The target was the SMI1-KNR4 cell-wall protein from Streptomyces.

Target sequence: MALAKFTGSFHGTHGFPPDQNAVMLATDDSHRATGGLVDLTPIPSDLTALYWVISEALLPGIDSGYFIHSPATAAEHFREYGSVPVDGEAIVFASDGGGHLFAISDSGHIWKSTTASWFDDFEVAASSLQEFLEHISQRITSRP

Starting minibinder sequence: RRRRVLKLALKIVVGPTFNVFEPFSPEEDAFLDDLVDKIERDGPGSVTPEDAREFYRRVAAAR

Folding the sequences together gives this model.
């Protein structure tokens, strides 16, 4: 009820924000999936902290869109494509509406793909997950 | 520890989900601080759907 209510209640603004933002709280299933991801590859402690609170975020209405992948999705991507070879190794955990990928390395830096491809260059986009989330938080827009 | 990340994650949960524009009132912000304290004290997954519903009720009551 709560998760469906949170995502479903936005439908009442039917005219002009057509896309629906949704953030899912961490659950027993998502915590188990985080354990599975850690079994595949160690993840930075900041990403673990994020997954303590949320399982995923679908924010198509912020800028071009931001999508924080669930730990299960991150694990599927890691099995398919591996890590990104920046700053040692970085794990992809998010994407935007342009198809750019975001990865976090052990240093805590956030890297953004320069194209919509896993196989092209990544560049530093934020010095930390905190800075990355601050950007998203500051751009959240809604009408009172 | 990772307090700022935890609080930012909670803000992302409540903002888009409730279609609520920041800034939150001092009372709403303090409730988020209390949730962070809960996570730091009790560990991962300690913020529950009931906590989210309680925050929603407080935000809705103030609006």
């Amino acid at each position: 009820m709560a998760l469906a209510k949170f995502t479903g209640s936005f439908h009442g603004t039917h005219g002009f924000p057509p896309d629906q933002n949704a953030v899912m709280l961490a659950t027993d299933d998502s915590h188990r999936a985080t354990g599975g991801l850690v079994d595949l590859t160690p993840i930075p402690s900041d990403l673990t902290a994020l997954y303590w609170v949320i399982s995923e975020a679908l924010l198509p209405g912020i800028d071009s869109g931001y999508f924080i992948h669930s730990p299960a999705t991150a694990a599927e991507h890691f099995r398919e494509y591996g890590s990104v070879p920046v700053d040692g190794e970085a794990i992809v955990f998010a994407s935007d509406g342009g198809g750019h990928l975001f990865a976090i390395s052990d240093s805590g830096h956030i890297w953004k793909s320069t194209t919509a491809s896993w196989f092209d260059d990544f560049e530093v986009a934020a010095s930390s997950l905190q800075e990355f989330l601050e950007h998203i938080s500051q751009r959240i827009t809604s009408r009172p | 520890r990772r307090r700022r990340v935890l609080k930012l994650a909670l803000k992302i949960v409540v903002g888009p989900t409730f279609n609520v524009f920041e800034p939150f009132s001092p009372e709403e912000d303090a409730f988020l601080d209390d949730l962070v304290d809960k996570i730091e004290r009790d560990g991962p997954g300690s913020v529950t759907p009931e906590d989210a519903r309680e925050f929603y009720r407080r935000v809705a009551a103030a609006r």

All structures and effects on binding described here were computed, and none was measured in an experiment.

## Mutant 1: V13I

Val13, in the binder's first helix, rested against Leu25 of the target, and V13I enlarged it by one carbon. By the model, the mutant was about as likely to bind as the starting design, which remained the incumbent, or best design so far.

Ile13 still met Leu25, but the binder shifted. Its Arg2 reached target Trp52 and its Ala52 reached target Leu25, while its Pro16 left target Ile140. These gains and losses may have offset each other.

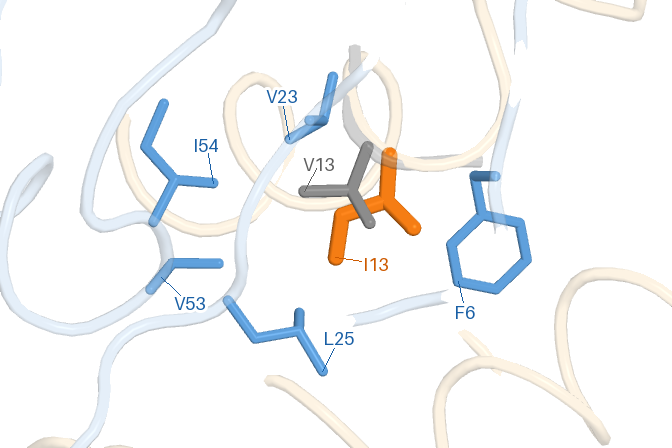
V13I, with the old side chain in gray, the new one in orange, and target residues including Val23, Leu25 and Val53 in blue. Each close-up shows one of several predicted models, with close polar atoms joined by dashes; only those that persist from model to model count as bonds in the text.

## Mutant 2: R53P

R53P put a proline into the binder's third helix, where Arg53 had leaned on target Phe6. The model judged this mutant less likely to bind, and Arg53 was kept.

No reliable placement on the target emerged, so the new contacts were unknown. Proline lacks the backbone amide hydrogen that a helix uses for hydrogen bonding, and it may have distorted the helix as well as removing the arginine's contact.

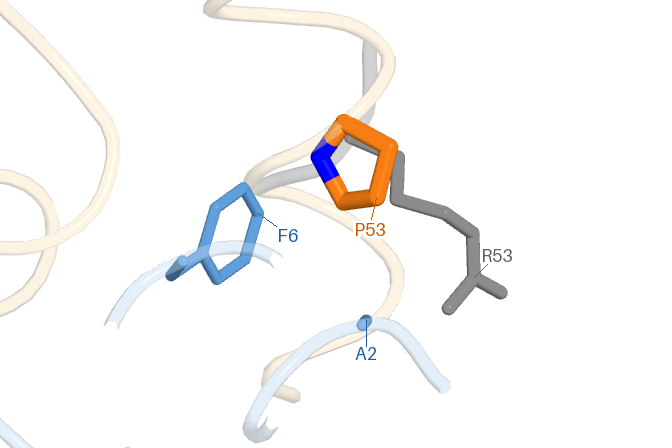
R53P, with the mutant laid onto the earlier design's pose, beside target Ala2 and Phe6.

## Mutant 3: P16V

Near the end of the binder's first helix, Pro16 touched target Asn21 and Ile140. P16V replaced it with valine. The result was more likely to bind, by the model, and became the incumbent.

Val16 lay along target Asn21, Ala22 and Val23, where a loop runs into a strand. The backbone of binder Arg1 gained a hydrogen bond to target Gln130, and binder Ile12 and Phe21 met target Ser137 and Ile140, respectively. Binder Ala52 and Tyr56 came away from target Phe6. Valine probably suited the nonpolar strand residues, and removing proline may also have relaxed the helix end.

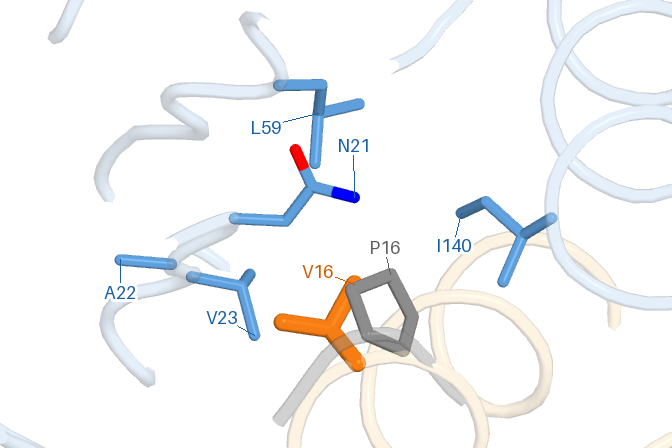
P16V with target Asn21, Ala22, Val23, Leu59 and Ile140.

## Mutant 4: V20L

V20L lengthened Val20, a residue in the loop after the binder's first helix that had no consistent contact with the target. The predicted likelihood of binding hardly moved, and the incumbent stayed.

Leu20 only grazed target Thr141, and neighboring binder Phe21 lost its contact with target Ile140. In this loop, the larger side chain apparently found little surface to cover.

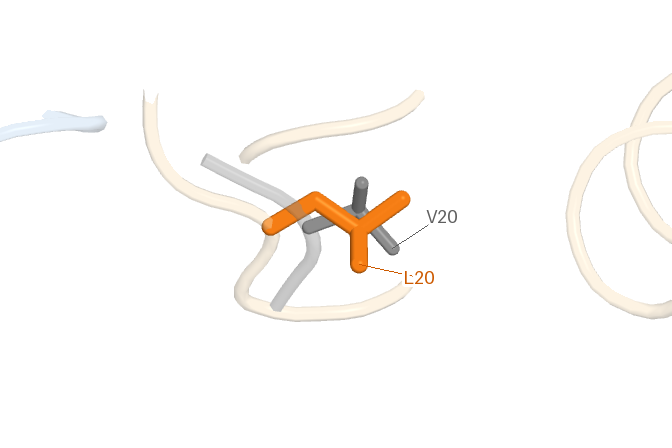
V20L, with no target residue near enough to be drawn.

## Mutant 5: E22D

In the same binder loop, Glu22 lay against target Thr141. E22D shortened the side chain while retaining its negative charge. The model found binding neither more nor less likely, so the mutation was not carried forward.

Asp22 also lay against Thr141, which suggested that this contact did not need the full reach of glutamate.

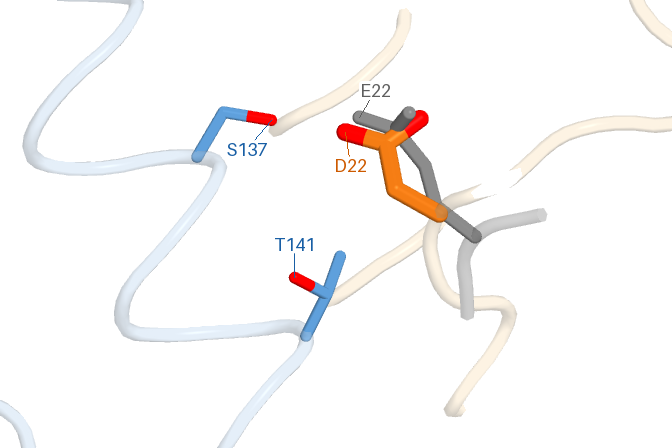
E22D beside target Ser137 and Thr141.

## Mutant 6: E22N

E22N exchanged the same glutamate, still next to target Thr141, for a shorter, neutral amide. This mutant came out level with the incumbent in its modelled chance of binding, and Glu22 remained.

Asn22 hydrogen-bonded to Thr141 through both its backbone and its side chain. Binder Thr17 picked up target Phe6, while binder Phe21 lost target Ile140. Hydrogen bonds at a surface often just replace bonds to water, which may explain the lack of benefit. Together with E22D, this suggested that neither length nor charge mattered much here.

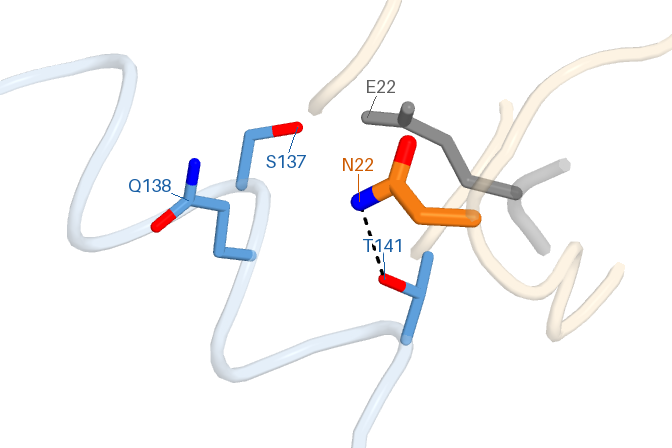
E22N beside target Ser137, Gln138 and Thr141.

## Mutant 7: F21K

The ring of binder loop residue Phe21 sat on target Ile140 and Thr141. F21K substituted a flexible, positively charged lysine. Binding became more likely in the model, and the new incumbent carried both P16V and F21K.

Lys21 ran alongside target Arg143 and hydrogen-bonded to the backbone of Pro144, the target's last residue. Binder Asn19 and the backbone of binder Gly15 formed hydrogen bonds to Arg143, and binder Val5 gained contact with target Leu129. Lysine can donate hydrogen bonds where phenylalanine cannot, and this probably helped the loop engage the target's polar tail.

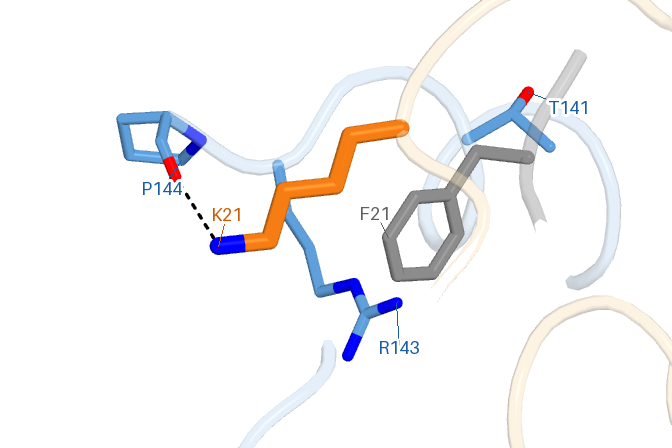
F21K, with the old binder laid onto the new pose, near target Thr141, Arg143 and Pro144.

## Mutant 8: K11M

K11M replaced Lys11 of the binder's first helix, which only brushed target Ser137, with uncharged methionine. By the model, it made no real difference to the likelihood of binding, and it was set aside.

Met11 was just as marginally in touch with Ser137, and binder Val13 lost a contact with target Val23. The position seemed too peripheral for a hydrophobic side chain to become usefully buried.

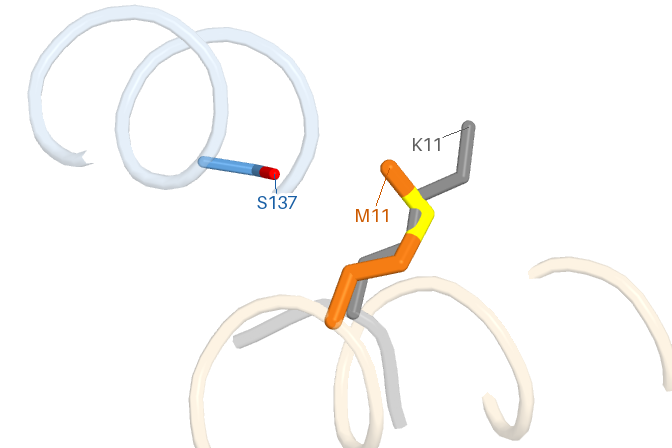
K11M near target Ser137.

## Mutant 9: L6A

Leu6, in the binder's first helix, covered Ala49 on a target helix. L6A cut the side chain back to a methyl group. The mutant was less likely to bind, by the model, so the incumbent kept its leucine.

Ala6 scarcely reached target Ala49 and Val53, and farther away binder Lys21 no longer lay against target Arg143. With only a small alanine on the target's side, the binder probably had to supply the nonpolar bulk between the helices.

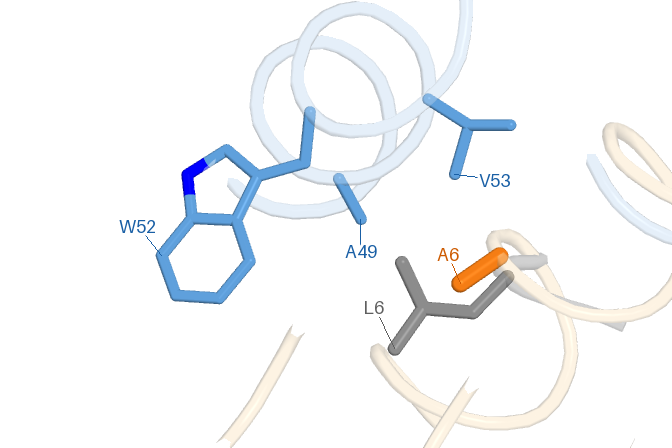
L6A facing target Ala49, Trp52 and Val53.

## Mutant 10: P49S

P49S placed a small polar serine early in the binder's third helix, where Pro49 touched target Ala2. The model gave mutant and incumbent much the same prospect of binding, and Pro49 was retained.

Ser49 had no lasting contact with the target, and binder Val13 parted from target Val23. The contact with the target's N-terminus therefore appeared to contribute little.

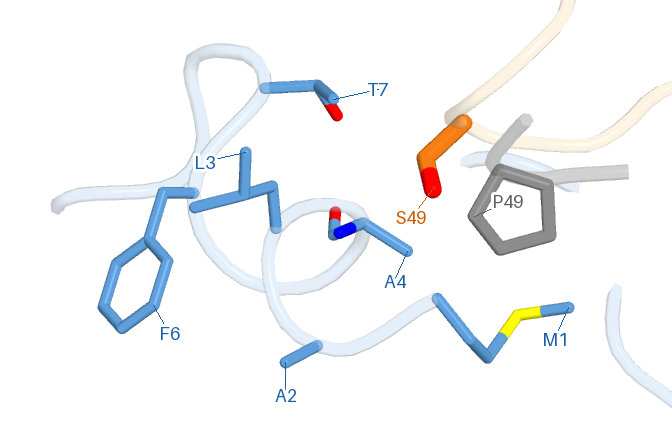
P49S near the target's N-terminal residues, including Ala2, Leu3 and Phe6.

## Mutant 11: T17D

Thr17, at the end of the binder's first helix, rested on target Phe10. T17D introduced a negative charge there. Predicted binding was about as likely as before, which left the incumbent in place.

Asp17 lost the Phe10 contact and only skimmed target Val23. A carboxylate is a poor partner for such nonpolar side chains, but it may have stayed exposed enough to water to avoid a penalty.

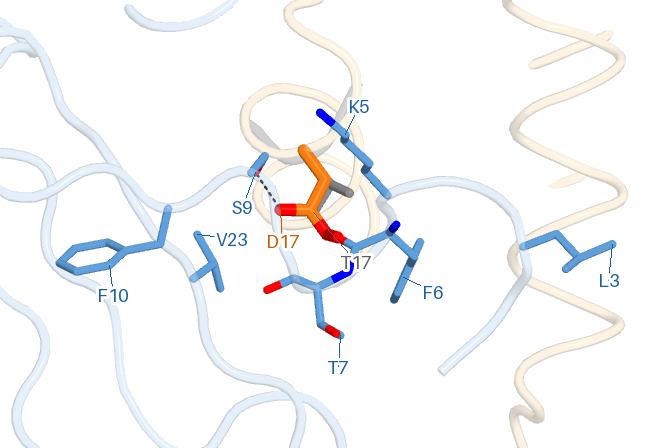
T17D among target residues including Phe6, Phe10 and Val23.

## Mutant 12: V20L alongside Lys21

V20L was tried again, now in a binder that carried F21K and in which Val20 touched target Thr141. The model rated this mutant more likely to bind, and it took over as the incumbent.

Leu20 hydrogen-bonded through its backbone to target Arg143. Meanwhile binder Gly15 lost its hydrogen bond to that arginine, binder Lys21 stopped lying against it, and binder Val13 lost target Val23. Since the same mutation had been neutral beside Phe21, its value seemed to depend on the loop arrangement that came with Lys21. The contacts alone did not explain why the exchange was favorable.

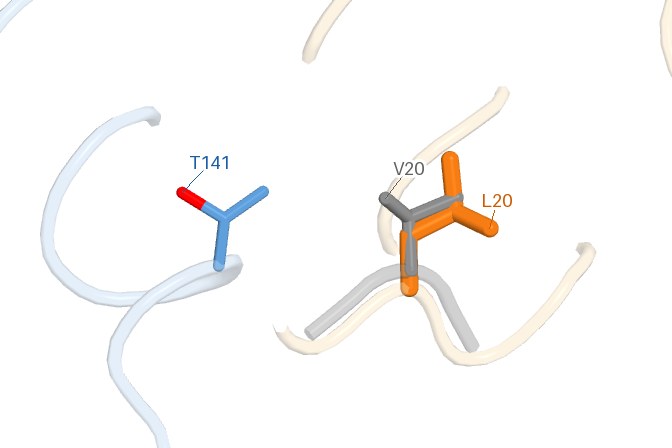
V20L beside target Thr141.

## Mutant 13: A52I

In the incumbent, Ala52 of the binder's third helix made no regular contact with the target. A52I gave it a larger, branched hydrophobic side chain. This raised the modelled likelihood of binding, and the mutation joined P16V, V20L and F21K in the incumbent.

Ile52 reached Leu25 on a target strand, the residue that binder Val13 also touched. Isoleucine probably spanned a gap that alanine left open and buried more of that nonpolar patch.

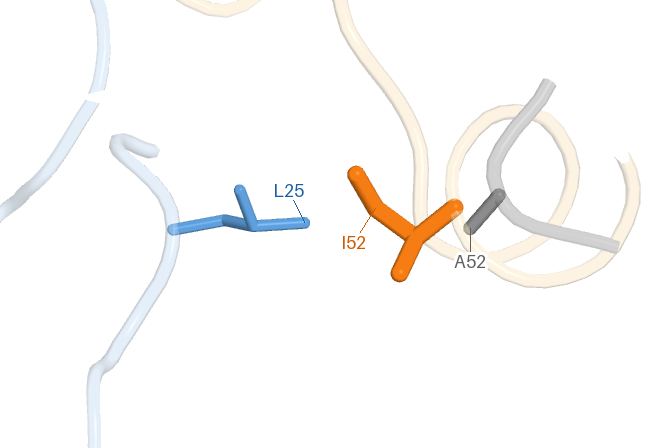
A52I beside target Leu25.

## Mutant 14: V5I

Val5, in the binder's first helix, nestled between target helices, with Asp46, Ala49 and Leu50 on one side and Leu129 and Gln130 on the other. V5I added a carbon. The mutant was no more likely to bind, by the model, and no less, so valine stayed.

Ile5 kept all of those neighbors and also reached target Leu133. The site evidently had room for a slightly larger hydrophobic residue, although valine seemed to fill it adequately.

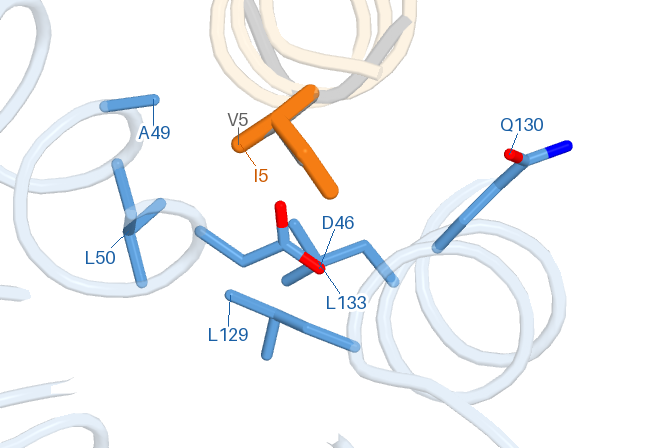
V5I among target Asp46, Ala49, Leu50, Leu129, Gln130 and Leu133.

## Mutant 15: V5Q

V5Q put a longer, polar glutamine into the same site, where binder Val5 had target Leu50 and Leu129 among its partners. The predicted chance of binding fell, and the incumbent was unchanged.

Gln5 held on to target Asp46 and Ala49 but lost Leu50, Leu129 and Gln130. Binder Val16 gained target Leu59, but the binder's loop gave up contacts: Asn19 lost its hydrogen bond to target Arg143, Glu22 its backbone bond with target Thr141, and Phe24 its contact with that threonine. As isoleucine had been tolerated, the likely problem was a polar amide in a leucine-lined site.

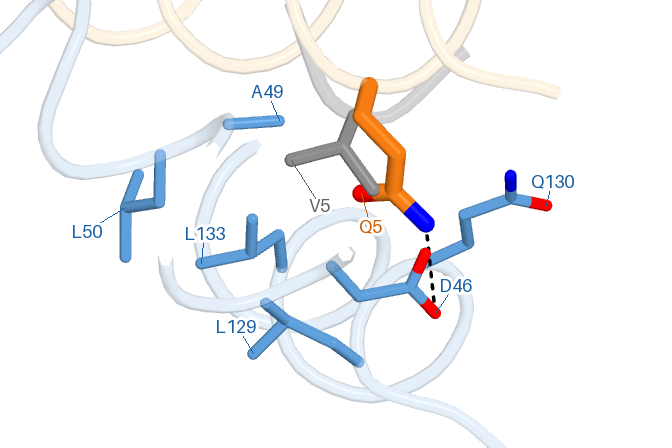
V5Q among target residues including Asp46, Ala49, Leu50 and Leu129.

## Mutant 16: A9F

Midway along the binder's first helix, Ala9 faced target Val53. A9F replaced its methyl group with a bulky aromatic side chain. By the model, this mutant was far less likely to bind, and it was dropped.

Phe9 touched target Ala49, Leu50, Val53, Leu129 and Leu133, and binder Val13 and Lys21 gained target Ile54 and Thr141, respectively. However, binder Arg4 lost both its contact with target Gln130 and its salt bridge to target Glu134, and binder Val5 left target Asp46. The ring probably acted as a wedge that unseated the start of the helix, despite touching more of the target itself.

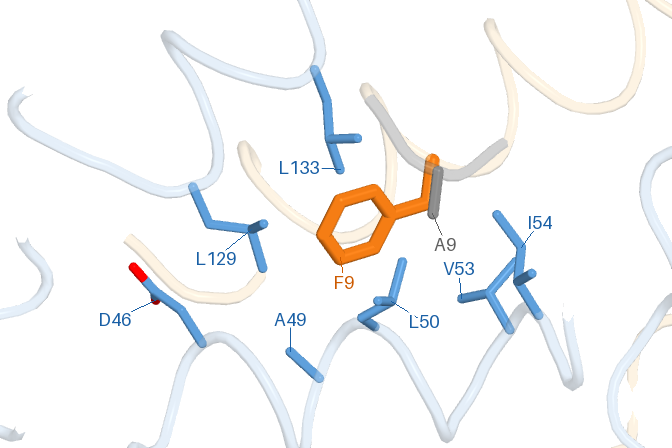
A9F among target residues including Leu50, Val53, Leu129 and Leu133.

## The best design and what the target favored

The best design was mutant 13, which combined P16V, V20L, F21K and A52I. The model rated it far more likely to bind than the starting design and predicted its interface with confidence.

Final sequence: RRRRVLKLALKIVVGVTFNLKEPFSPEEDAFLDDLVDKIERDGPGSVTPEDIREFYRRVAAAR

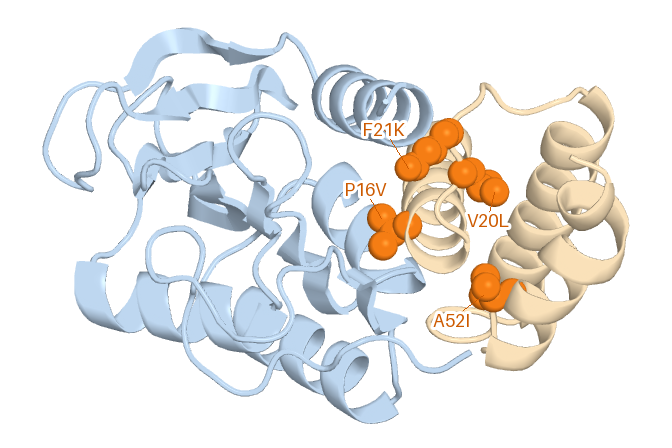
The whole final complex, with the target in pale blue, the binder in pale orange, and side chains that differ from the start as orange spheres.

The binder's first helix carried most of the predicted interface. Its Val5, Leu6, Leu8, Ala9, Leu10 and Ile12 covered the target helices around Ala49, Val53 and Leu133, flanked by salt bridges from binder Arg1 and Arg4 to target Asp46 and Glu134. Binder Ile39, Pro44 and Gly45 met target Trp52, but were never varied.

On the binder's helices, the predictions favored valine or isoleucine at position 5, leucine's bulk at 6 and a small residue at 9. They also favored branched hydrophobic residues at 16 and 52, facing target Val23 and Leu25, and accepted valine or isoleucine at 13. In the binder's loop they preferred lysine at 21, bonded to the target's tail, and leucine at 20 once that lysine was present. Binder positions 11, 17, 22 and 49 were indifferent to the substitutions tried.

The changes to avoid in the binder, by the model, were a polar glutamine at 5, truncation at 6, a proline within the third helix at 53 and, above all, a large ring at 9.